Antibody Fv design against an MmcQ/YjbR family protein

The target is a DNA-binding protein of the MmcQ/YjbR family from Alphaproteobacteria, possibly a single domain of it. The site is a mostly helical surface with exposed aromatic side chains and charged residues around them.

Target sequence: MAVEIARVKALIATLPAVSSAPHFHRTAYRTPRKTFATLDEAGNDLNLMFDPDHRDFFCAQVPDAFSPVPGGWGRMGATRCDLAVVDEATLLSALTAAHRLAAPRTRRGPDRRA

Starting Fv: VH: EVKLHQSGAELVNPGASVKISCKAPGYLSTSYLFEWVKQRPGHGLEWIGEINPKTGKANYNEKFKDKATFTADTSSNTAYMQLSSLTSDDSAVYYCAKGNFRYWGQGTTVTVSS VL: DIELTQSPSSMYASLGERVTITCKASQDDVFYFNWFQQKPGKSPKTLIYHTTKLADGVPSRFSGSGSGQDYSLIISSLEFEDMGIYYCLQRRIGILTFGGGTKLELK

The two are predicted to dock like this:
């Protein structure tokens, strides 16, 4: 049921091109373009840098595990994940979605979407 | 065990509109999306779209975006689907679902007369 | 565009036989993958949700597996009550797609 901090880090390690850095009391995880997640080890929670559509999606799909971050960050789409409640498959899906949203932009040509 | 209740069968003329209701039990979270599915006789399941009852935000399969319109009433935990400009291709059983498709309605048969 | 290819479209199988039904997603960004059974005149019944989780009241002979683009429903030992039509569903963010269905008939 719950996901341990060490396991969260292992899941993040499966994602390509991730770096980490301290951010106040949290660890920020980044693609080359931007931060996609922050982890509070002491508070046992993970924030995901979603847009409003992804925030609404995860909060509707797994309402026990996901909630908007309070305030302006939550209005922009930032979403809290409760690591004591979420299962590992759901967490990996959320991390993968956030990572994809933060991935470096690719060239958008008409013939690149077959 | 847990069942959604849909409105009764409809026999309608071509070109008309019909509105189907789907009521979830009060103990089901209003955070879950309402899903709508079409099944023509002898055919498979087709996703029409979904509505977030809390935000009123709808998401449509492109095939149905000019055919279906969703609304929801959070106070009664009820979603509605209106189908417009009905043709014989719209004759089908229409299902609603909630809880990531764990809970289904009984289906509403719509028959468009010739 | 987004596709979900379910195979086979129909099959005959004997009691006690191991049955495998497959679905192939066109992309690997699947959030949920579910399996349903439908009996004539009835609503679909959820067998497997979240790829591997057995729904309440579903016999343990049903199992689901897969990741990325390849997903399977397995019936370890077919029983008479397992006849019907089986559908897969992929959930992506903003989009849902059903597989075309597999009609399972007793040989």
């Amino acid at each position: 049921m719950a996901v341990e901090i060490a396991r969260v880090k292992a899941l993040i390690a499966t994602l390509p091109a991730v770096s980490s850095a301290p951010h106040f009391h949290r660890t920020a995880y980044r693609t080359p373009r931007k931060t996609f997640a922050t982890l509070d080890e002491a508070g046992n929670d993970l924030n995901l840098m979603f847009d409003p559509d992804h925030r609404d999606f995860f909060c509707a799909q797994v309402p026990d595990a996901f909630s908007p971050v309070p305030g302006g960050w939550g209005r922009m789409g930032a979403t809290r994940c409760d690591l004591a409640v979420v299962d590992e498959a759901t967490l990996l899906s959320a991390l993968t979605a956030a990572h994809r949203l933060a991935a470096p932009r690719t060239r958008r040509g008409p013939d690149r979407r077959a | 065990e847990v069942k959604l209740h849909q409105s009764g069968a409809e026999l309608v003329n071509p070109g008309a509109s019909v509105k189907i209701s789907c009521k979830a039990p009060g103990y089901l979270s209003t955070s879950y999306l309402f899903e709508w599915v079409k099944q023509r006789p002898g055919h498979g399941l087709e996703w029409i779209g979904e509505i977030n009852p809390k935000t009123g935000k709808a998401n449509y399969n492109e095939k149905f975006k000019d055919k279906a319109t969703f609304t929801a009433d959070t106070s009664s935990n009820t979603a509605y689907m209106q189908l417009s400009s009905l043709t014989s291709d719209d004759s089908a059983v229409y299902y609603c679902a909630k809880g990531n498709f764990r809970y289904w309605g009984q289906g509403t048969t719509v028959t468009v007369s010739s | 565009d987004i596709e979900l290819t379910q195979s086979p479209s129909s099959m005959y199988a004997s009691l006690g036989e191991r049955v495998t039904i497959t679905c192939k997603a066109s992309q690997d960004d699947v959030f949920y993958f579910n399996w349903f059974q439908q009996k004539p005149g009835k609503s679909p019944k959820t067998l497997i949700y979240h790829t591997t989780k057995l729904a309440d009241g579903v016999p343990s002979r049903f199992s689901g597996s897969g990741s990325g683009q390849d997903y399977s429903l397995i019936i370890s030992s077919l029983e008479f009550e397992d006849m019907g039509i089986y559908y897969c569903l992929q959930r992506r963010i903003g989009i849902l797609t059903f597989g075309g269905g597999t009609k399972l008939e007793l040989k």

HC and LC mark the binder's heavy and light chains, numbered sequentially along each chain rather than by an antibody scheme. All structures and outcomes here are computed, and none has been tested by experiment.

In the starting model, LC F31, R91 and I93 gather around target F57 and its neighbors, while HC S31, Y32 and L33 rest on target P63 and A60. HC N100 hydrogen-bonds to the backbone of target Q61. Salt bridges join LC D28 to target R100, LC K53 to target D87, and HC K57 to target D53 and D56. Each step is made on the current lead and compared with it, beginning with this design.

Step 1. HC S31→I + Y32→M + T55→Q is predicted to be damaging. HC S31 and Y32, in CDR-H1, lie against target P63, while HC T55, in CDR-H2, has no stable contact. The variant cannot be placed reliably on the target, so there are no new contacts to examine, and no one mutation can be blamed. The starting design remains the current lead.

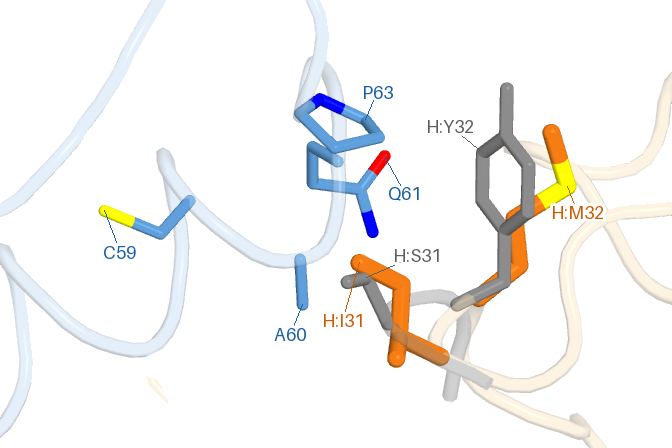
HC S31→I + Y32→M near target A60, Q61 and P63, with old side chains in gray, new ones in orange and target residues in blue. Only one of the repeated predictions is pictured each time, with dashes for its possible hydrogen bonds; only those that persist from model to model count as bonds in the text.

Step 2. HC S31→Y is predicted to be tolerated, with about the same outcome as the current lead. Tyrosine sits against target P63 just as serine does. Aromatic rings often stack well on proline, but the extra bulk finds no further partner here, and the mutation is not kept.

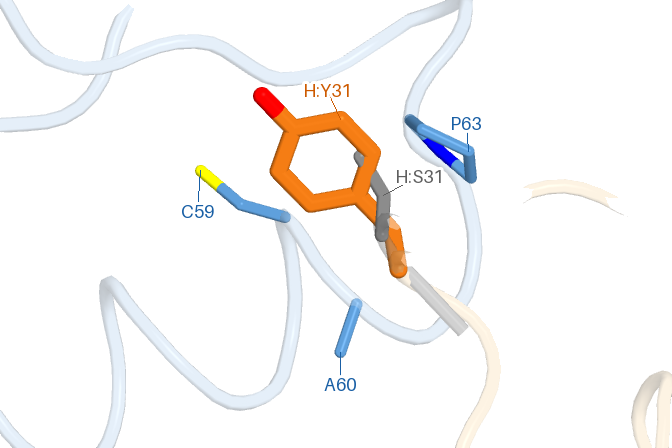
HC S31→Y beside target C59, A60 and P63.

Step 3. With HC S31→R + LC F31→D + LC I93→Y, predicted binding is much weaker. In the current lead, LC F31 (CDR-L1) touches target F57, F58, Q61 and S93, and LC I93 (CDR-L3) covers target H54, F57 and F58. The variant has no dependable pose. Putting a carboxylate against two phenylalanines is a likely cause, since it would shed water without gaining a polar partner. The larger tyrosine, or the arginine near target P63, could also contribute. All three are dropped.

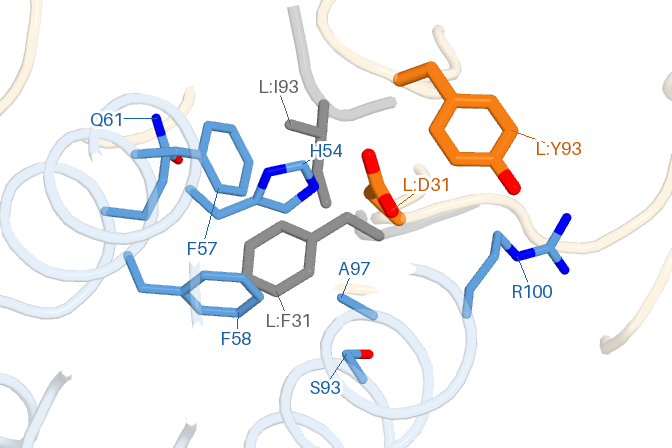
LC F31→D + I93→Y, laid onto the earlier design's pose, near target H54, F57, F58 and S93.

Step 4. HC Y32→F scores level with the current lead. The ring still rests on target P63, suggesting that this contact does not need the hydroxyl. Elsewhere, LC Y32 picks up a hydrogen bond to target Q61, without an overall gain. The current lead stays.

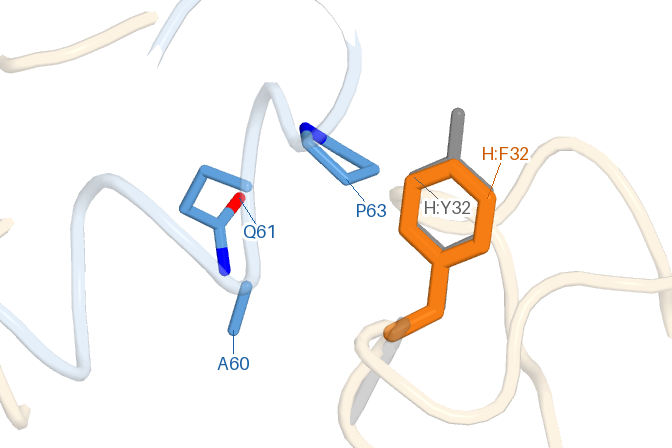
HC Y32→F beside target A60, Q61 and P63.

Step 5. The predicted effect of HC Y32→W is neutral. Tryptophan also lies on target P63, while the bond from HC N100 in CDR-H3 to the target Q61 backbone disappears. All three aromatic side chains seem to serve equally here, and tyrosine is retained.

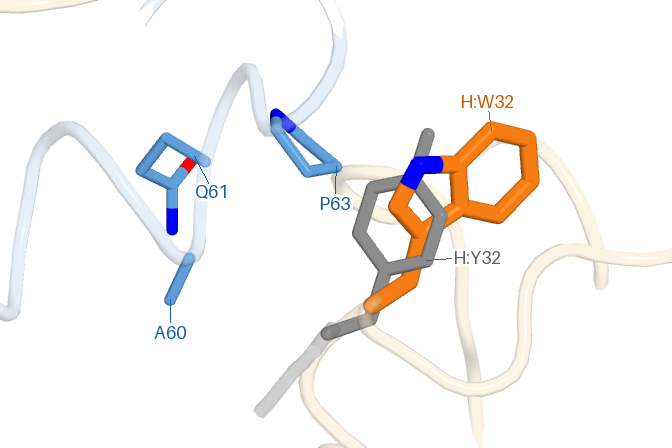
HC Y32→W beside target A60, Q61 and P63.

Step 6. LC Y32→L is predicted to be advantageous. This CDR-L1 tyrosine only grazes target Q61, whereas leucine nestles against target F57, Q61 and V62. The Fv shifts its pose. LC F31 gives up packing against target Q61 and S93 but reaches target A97 and forms a backbone hydrogen bond to S93. LC H50, in CDR-L2, meets target V62, and HC S31 leaves target P63. A compact, branched hydrophobic side chain probably fits this spot better than a long, flat ring, letting the light chain settle. The variant becomes the current lead.

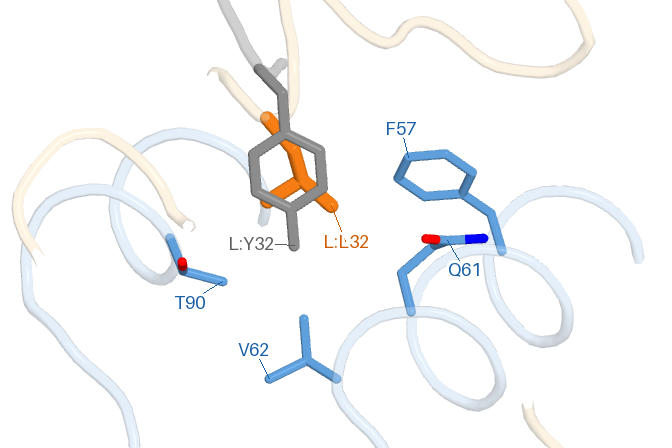
LC Y32→L among target F57, Q61, V62 and T90.

Step 7. HC L33→Y + LC V30→I + LC L32→D scores far below the current lead. HC L33 and LC V30 make only glancing contact in the lead, with target Q61 and S93 respectively, while LC L32 is well seated. No reliable pose emerges for the variant. Aspartate is the chief suspect, because it is about the size of leucine but brings a charge next to target F57 and V62. Its effect is not isolated, and none of the three is kept.

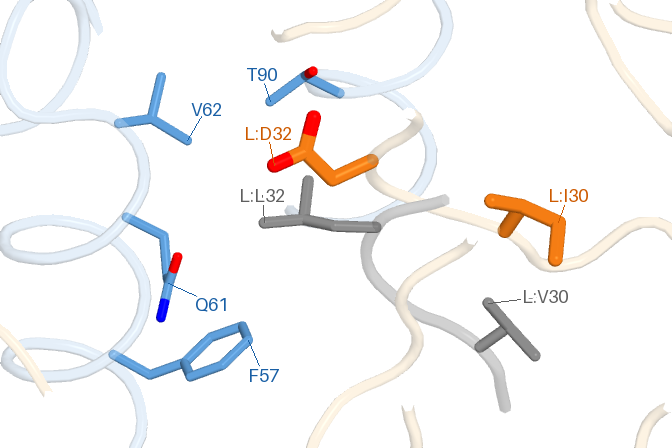
LC L32→D + V30→I near target F57, Q61, V62 and T90.

Step 8. LC L32→V + R91→K gives a much poorer predicted binder. Lysine preserves the contacts of LC R91, lying against target F57 and Q61 and hydrogen-bonding to the latter. Valine, however, holds none of leucine's contacts. The pose moves, and LC K53 no longer packs against target D87. Valine is one carbon shorter and likely cannot reach the surface, so hydrophobicity alone seems insufficient, although lysine may share the cost. The current lead is unchanged.

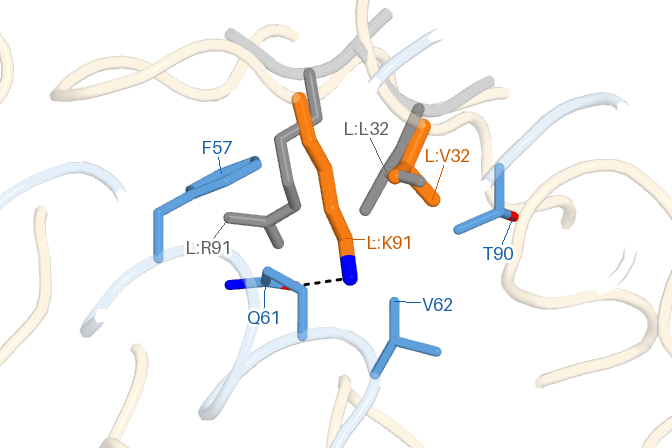
LC R91→K + L32→V near target F57, Q61, V62 and T90.

Step 9. HC Y32→Q leaves predicted binding about the same. In the current lead's pose, this tyrosine has no lasting contact with the target, and glutamine makes none either. There appears to be little to lose at this position, and the mutation is not carried forward.

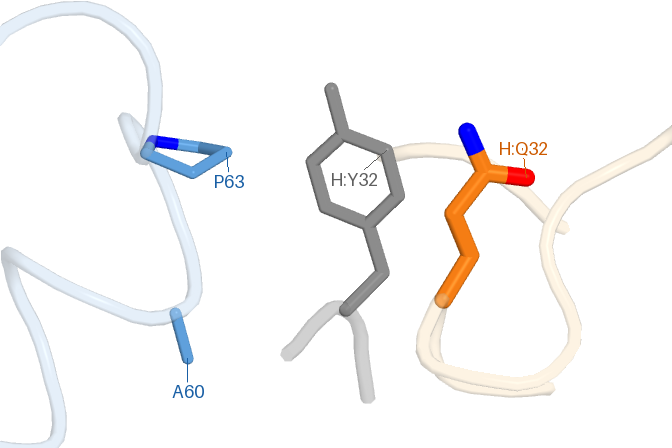
HC Y32→Q near target A60 and P63.

Step 10. For HC T30→N + LC F31→L, the predicted effect is strongly positive. HC position 30, in CDR-H1, stays clear of the target with either residue. LC L31 keeps the packing against target H54, F57 and F58 and the backbone bond to target S93, but no longer reaches target A97. HC S31 returns to target P63. Leucine may fit the aromatic patch more comfortably than a rigid ring does. The contacts alone do not explain so large a gain, and an indirect role for the asparagine is possible. Both mutations enter the current lead.

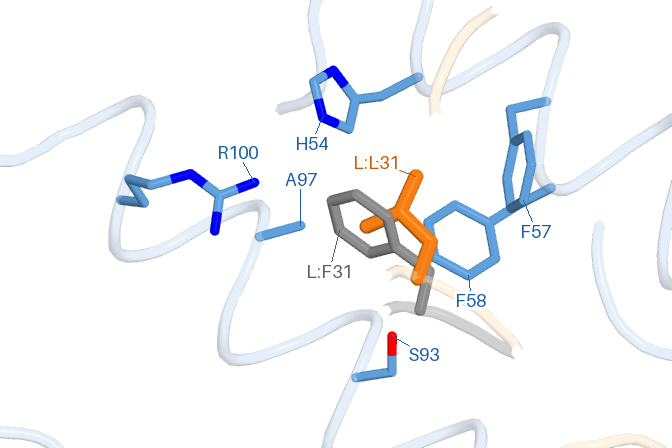
LC F31→L among target H54, F57, F58, S93 and A97.

Step 11. Predicted binding is weaker with HC Y32→L + LC R92→W. HC Y32 is back on target P63 in the current lead, and leucine trades that contact for a light touch on target A60. LC position 92, in CDR-L3, only skims target F57 as either residue. LC D29 gains contact with target R100, but HC S31 and L33 lose their packing, and LC R91 loses its hydrogen bond to target Q61. These scattered losses may account for the decline, and the pair is discarded.

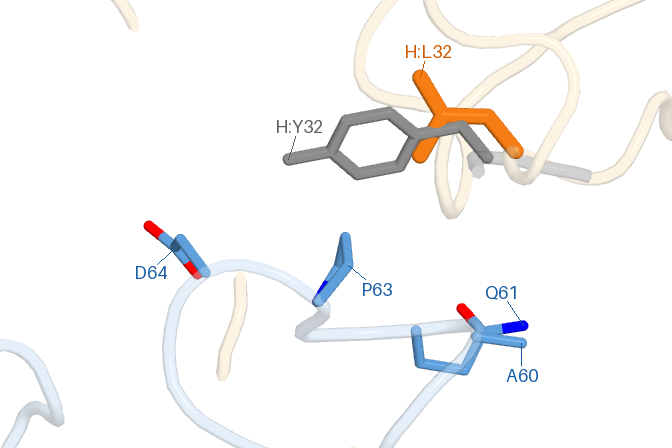
HC Y32→L near target A60, Q61, P63 and D64.

Step 12. HC Y32→K + HC A58→T + LC L31→F scores below the current lead. Lysine only brushes target P63, and HC position 58, in CDR-H2, remains away from the target. The restored phenylalanine reaches target A97 again and LC T51 meets target A89, while HC S31 and L33 lose their hold. The result fits a preference for leucine at LC position 31, though the other mutations prevent a clean comparison. The current lead stands.

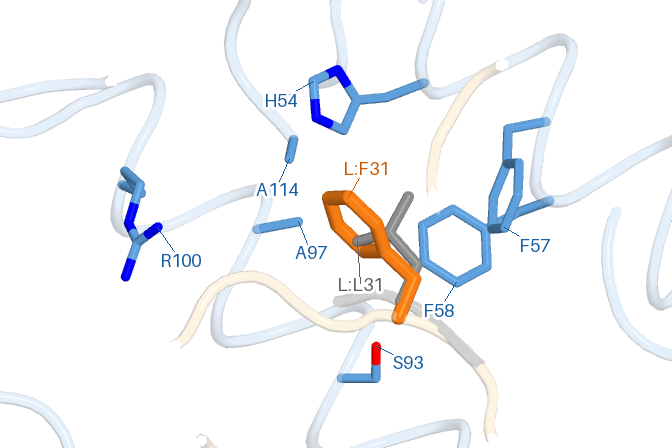
LC L31→F among target H54, F57, F58, S93 and A97.

Step 13. HC Y32→R + HC N100→A + LC L96→A is a better predicted binder. Arginine leaves target P63 and just reaches target A60, and HC S31 also comes off P63. Alanine at HC position 100 gives up the hydrogen bond to the target Q61 backbone. LC position 96, in CDR-L3, has no stable target contact before or after. These changes do not explain the gain. The smaller side chains might let the CDR3 loops settle differently, but no mutation can be credited alone. All three are carried forward.

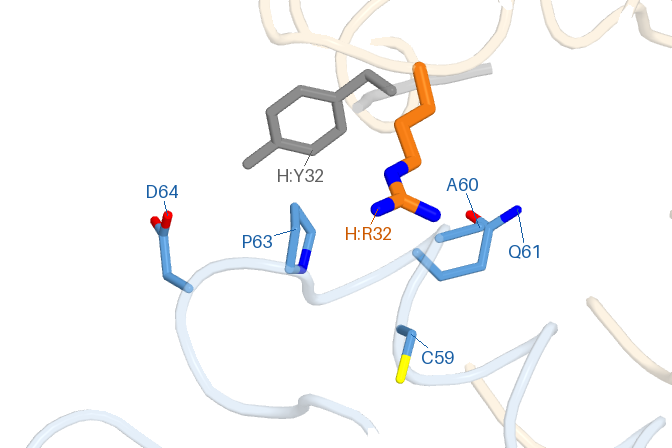
HC Y32→R near target A60, Q61, P63 and D64.

Step 14. LC D29→T + L31→S is predicted to be severely damaging. LC position 29, in CDR-L1, stays at the fringe of target R100. LC S31 keeps the backbone hydrogen bond to target S93, which needs no particular side chain, but loses all packing against target H54, F57 and F58. LC V30 takes up contact with those three residues without rescuing the design. A small polar serine is probably a poor cover for this patch, though the lost charge at position 29 may also matter. Neither mutation is kept.

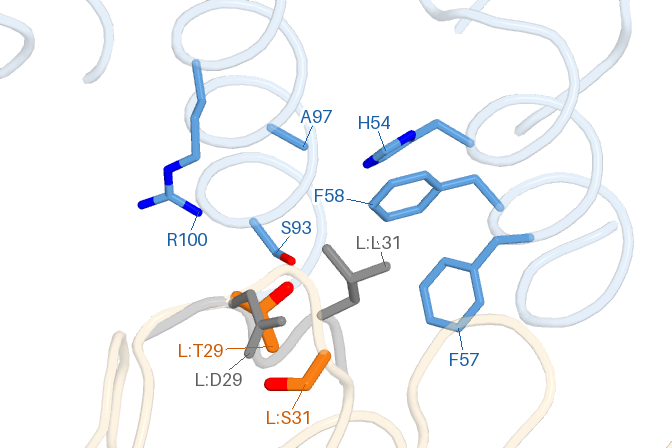
LC L31→S + D29→T near target H54, F57, F58, S93 and R100.

Step 15. HC R32→Q + HC L33→V + LC K53→S is predicted to be tolerated, with no clear change. Glutamine loses arginine's faint contact with target A60, while valine rests on A60 as leucine does. Serine at LC position 53, in CDR-L2, keeps only a trace of contact with target D87, and LC R91 stops packing against target Q61. The mutated positions seem forgiving, at least in this combination. The current lead is retained.

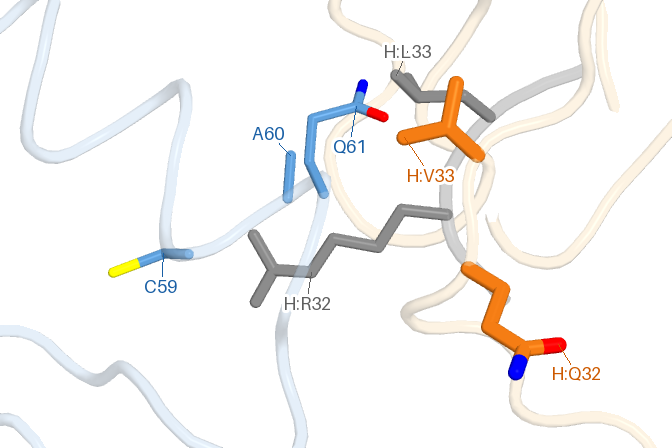
HC L33→V + R32→Q near target C59, A60 and Q61.

The best design is the one from step 13, with predicted binding far stronger than the starting design's and a confidently modelled interface. It carries HC T30→N + Y32→R + N100→A and LC F31→L + Y32→L + L96→A.

Final Fv: VH: EVKLHQSGAELVNPGASVKISCKAPGYLSNSRLFEWVKQRPGHGLEWIGEINPKTGKANYNEKFKDKATFTADTSSNTAYMQLSSLTSDDSAVYYCAKGAFRYWGQGTTVTVSS VL: DIELTQSPSSMYASLGERVTITCKASQDDVLLFNWFQQKPGKSPKTLIYHTTKLADGVPSRFSGSGSGQDYSLIISSLEFEDMGIYYCLQRRIGIATFGGGTKLELK

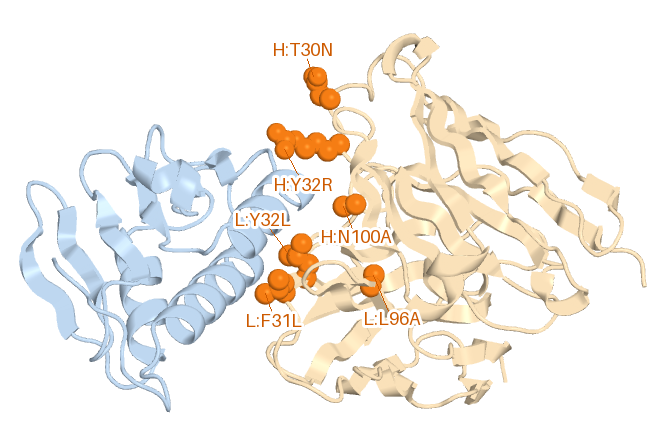
The final complex, with the target in pale blue, the binder in pale orange and side chains that differ from the start as orange spheres.

The predictions favor a binder whose light chain covers the helical patch of target H54, F57 and F58 with medium-sized aliphatic side chains. LC L31 lies on all three, LC L32 on target F57 and Q61, and LC I93 on target D53, H54 and F57. Leucine at LC position 32 has the clearest support, as it was tested alone. Leucine at LC position 31 is supported only by combined mutations.

Polar contacts surround this core in the model. LC R91 and H50 hydrogen-bond to target Q61, the LC L31 backbone bonds to target S93, and LC D28 pairs with target R100. The heavy chain's main contact is a modest hydrophobic side chain at position 33 against target A60, and larger aromatics near target P63 bring no predicted benefit. The predictions argue against aspartate at LC position 31 or 32, serine at 31 and the shorter valine at 32, each of which appears in a combination that fares far worse.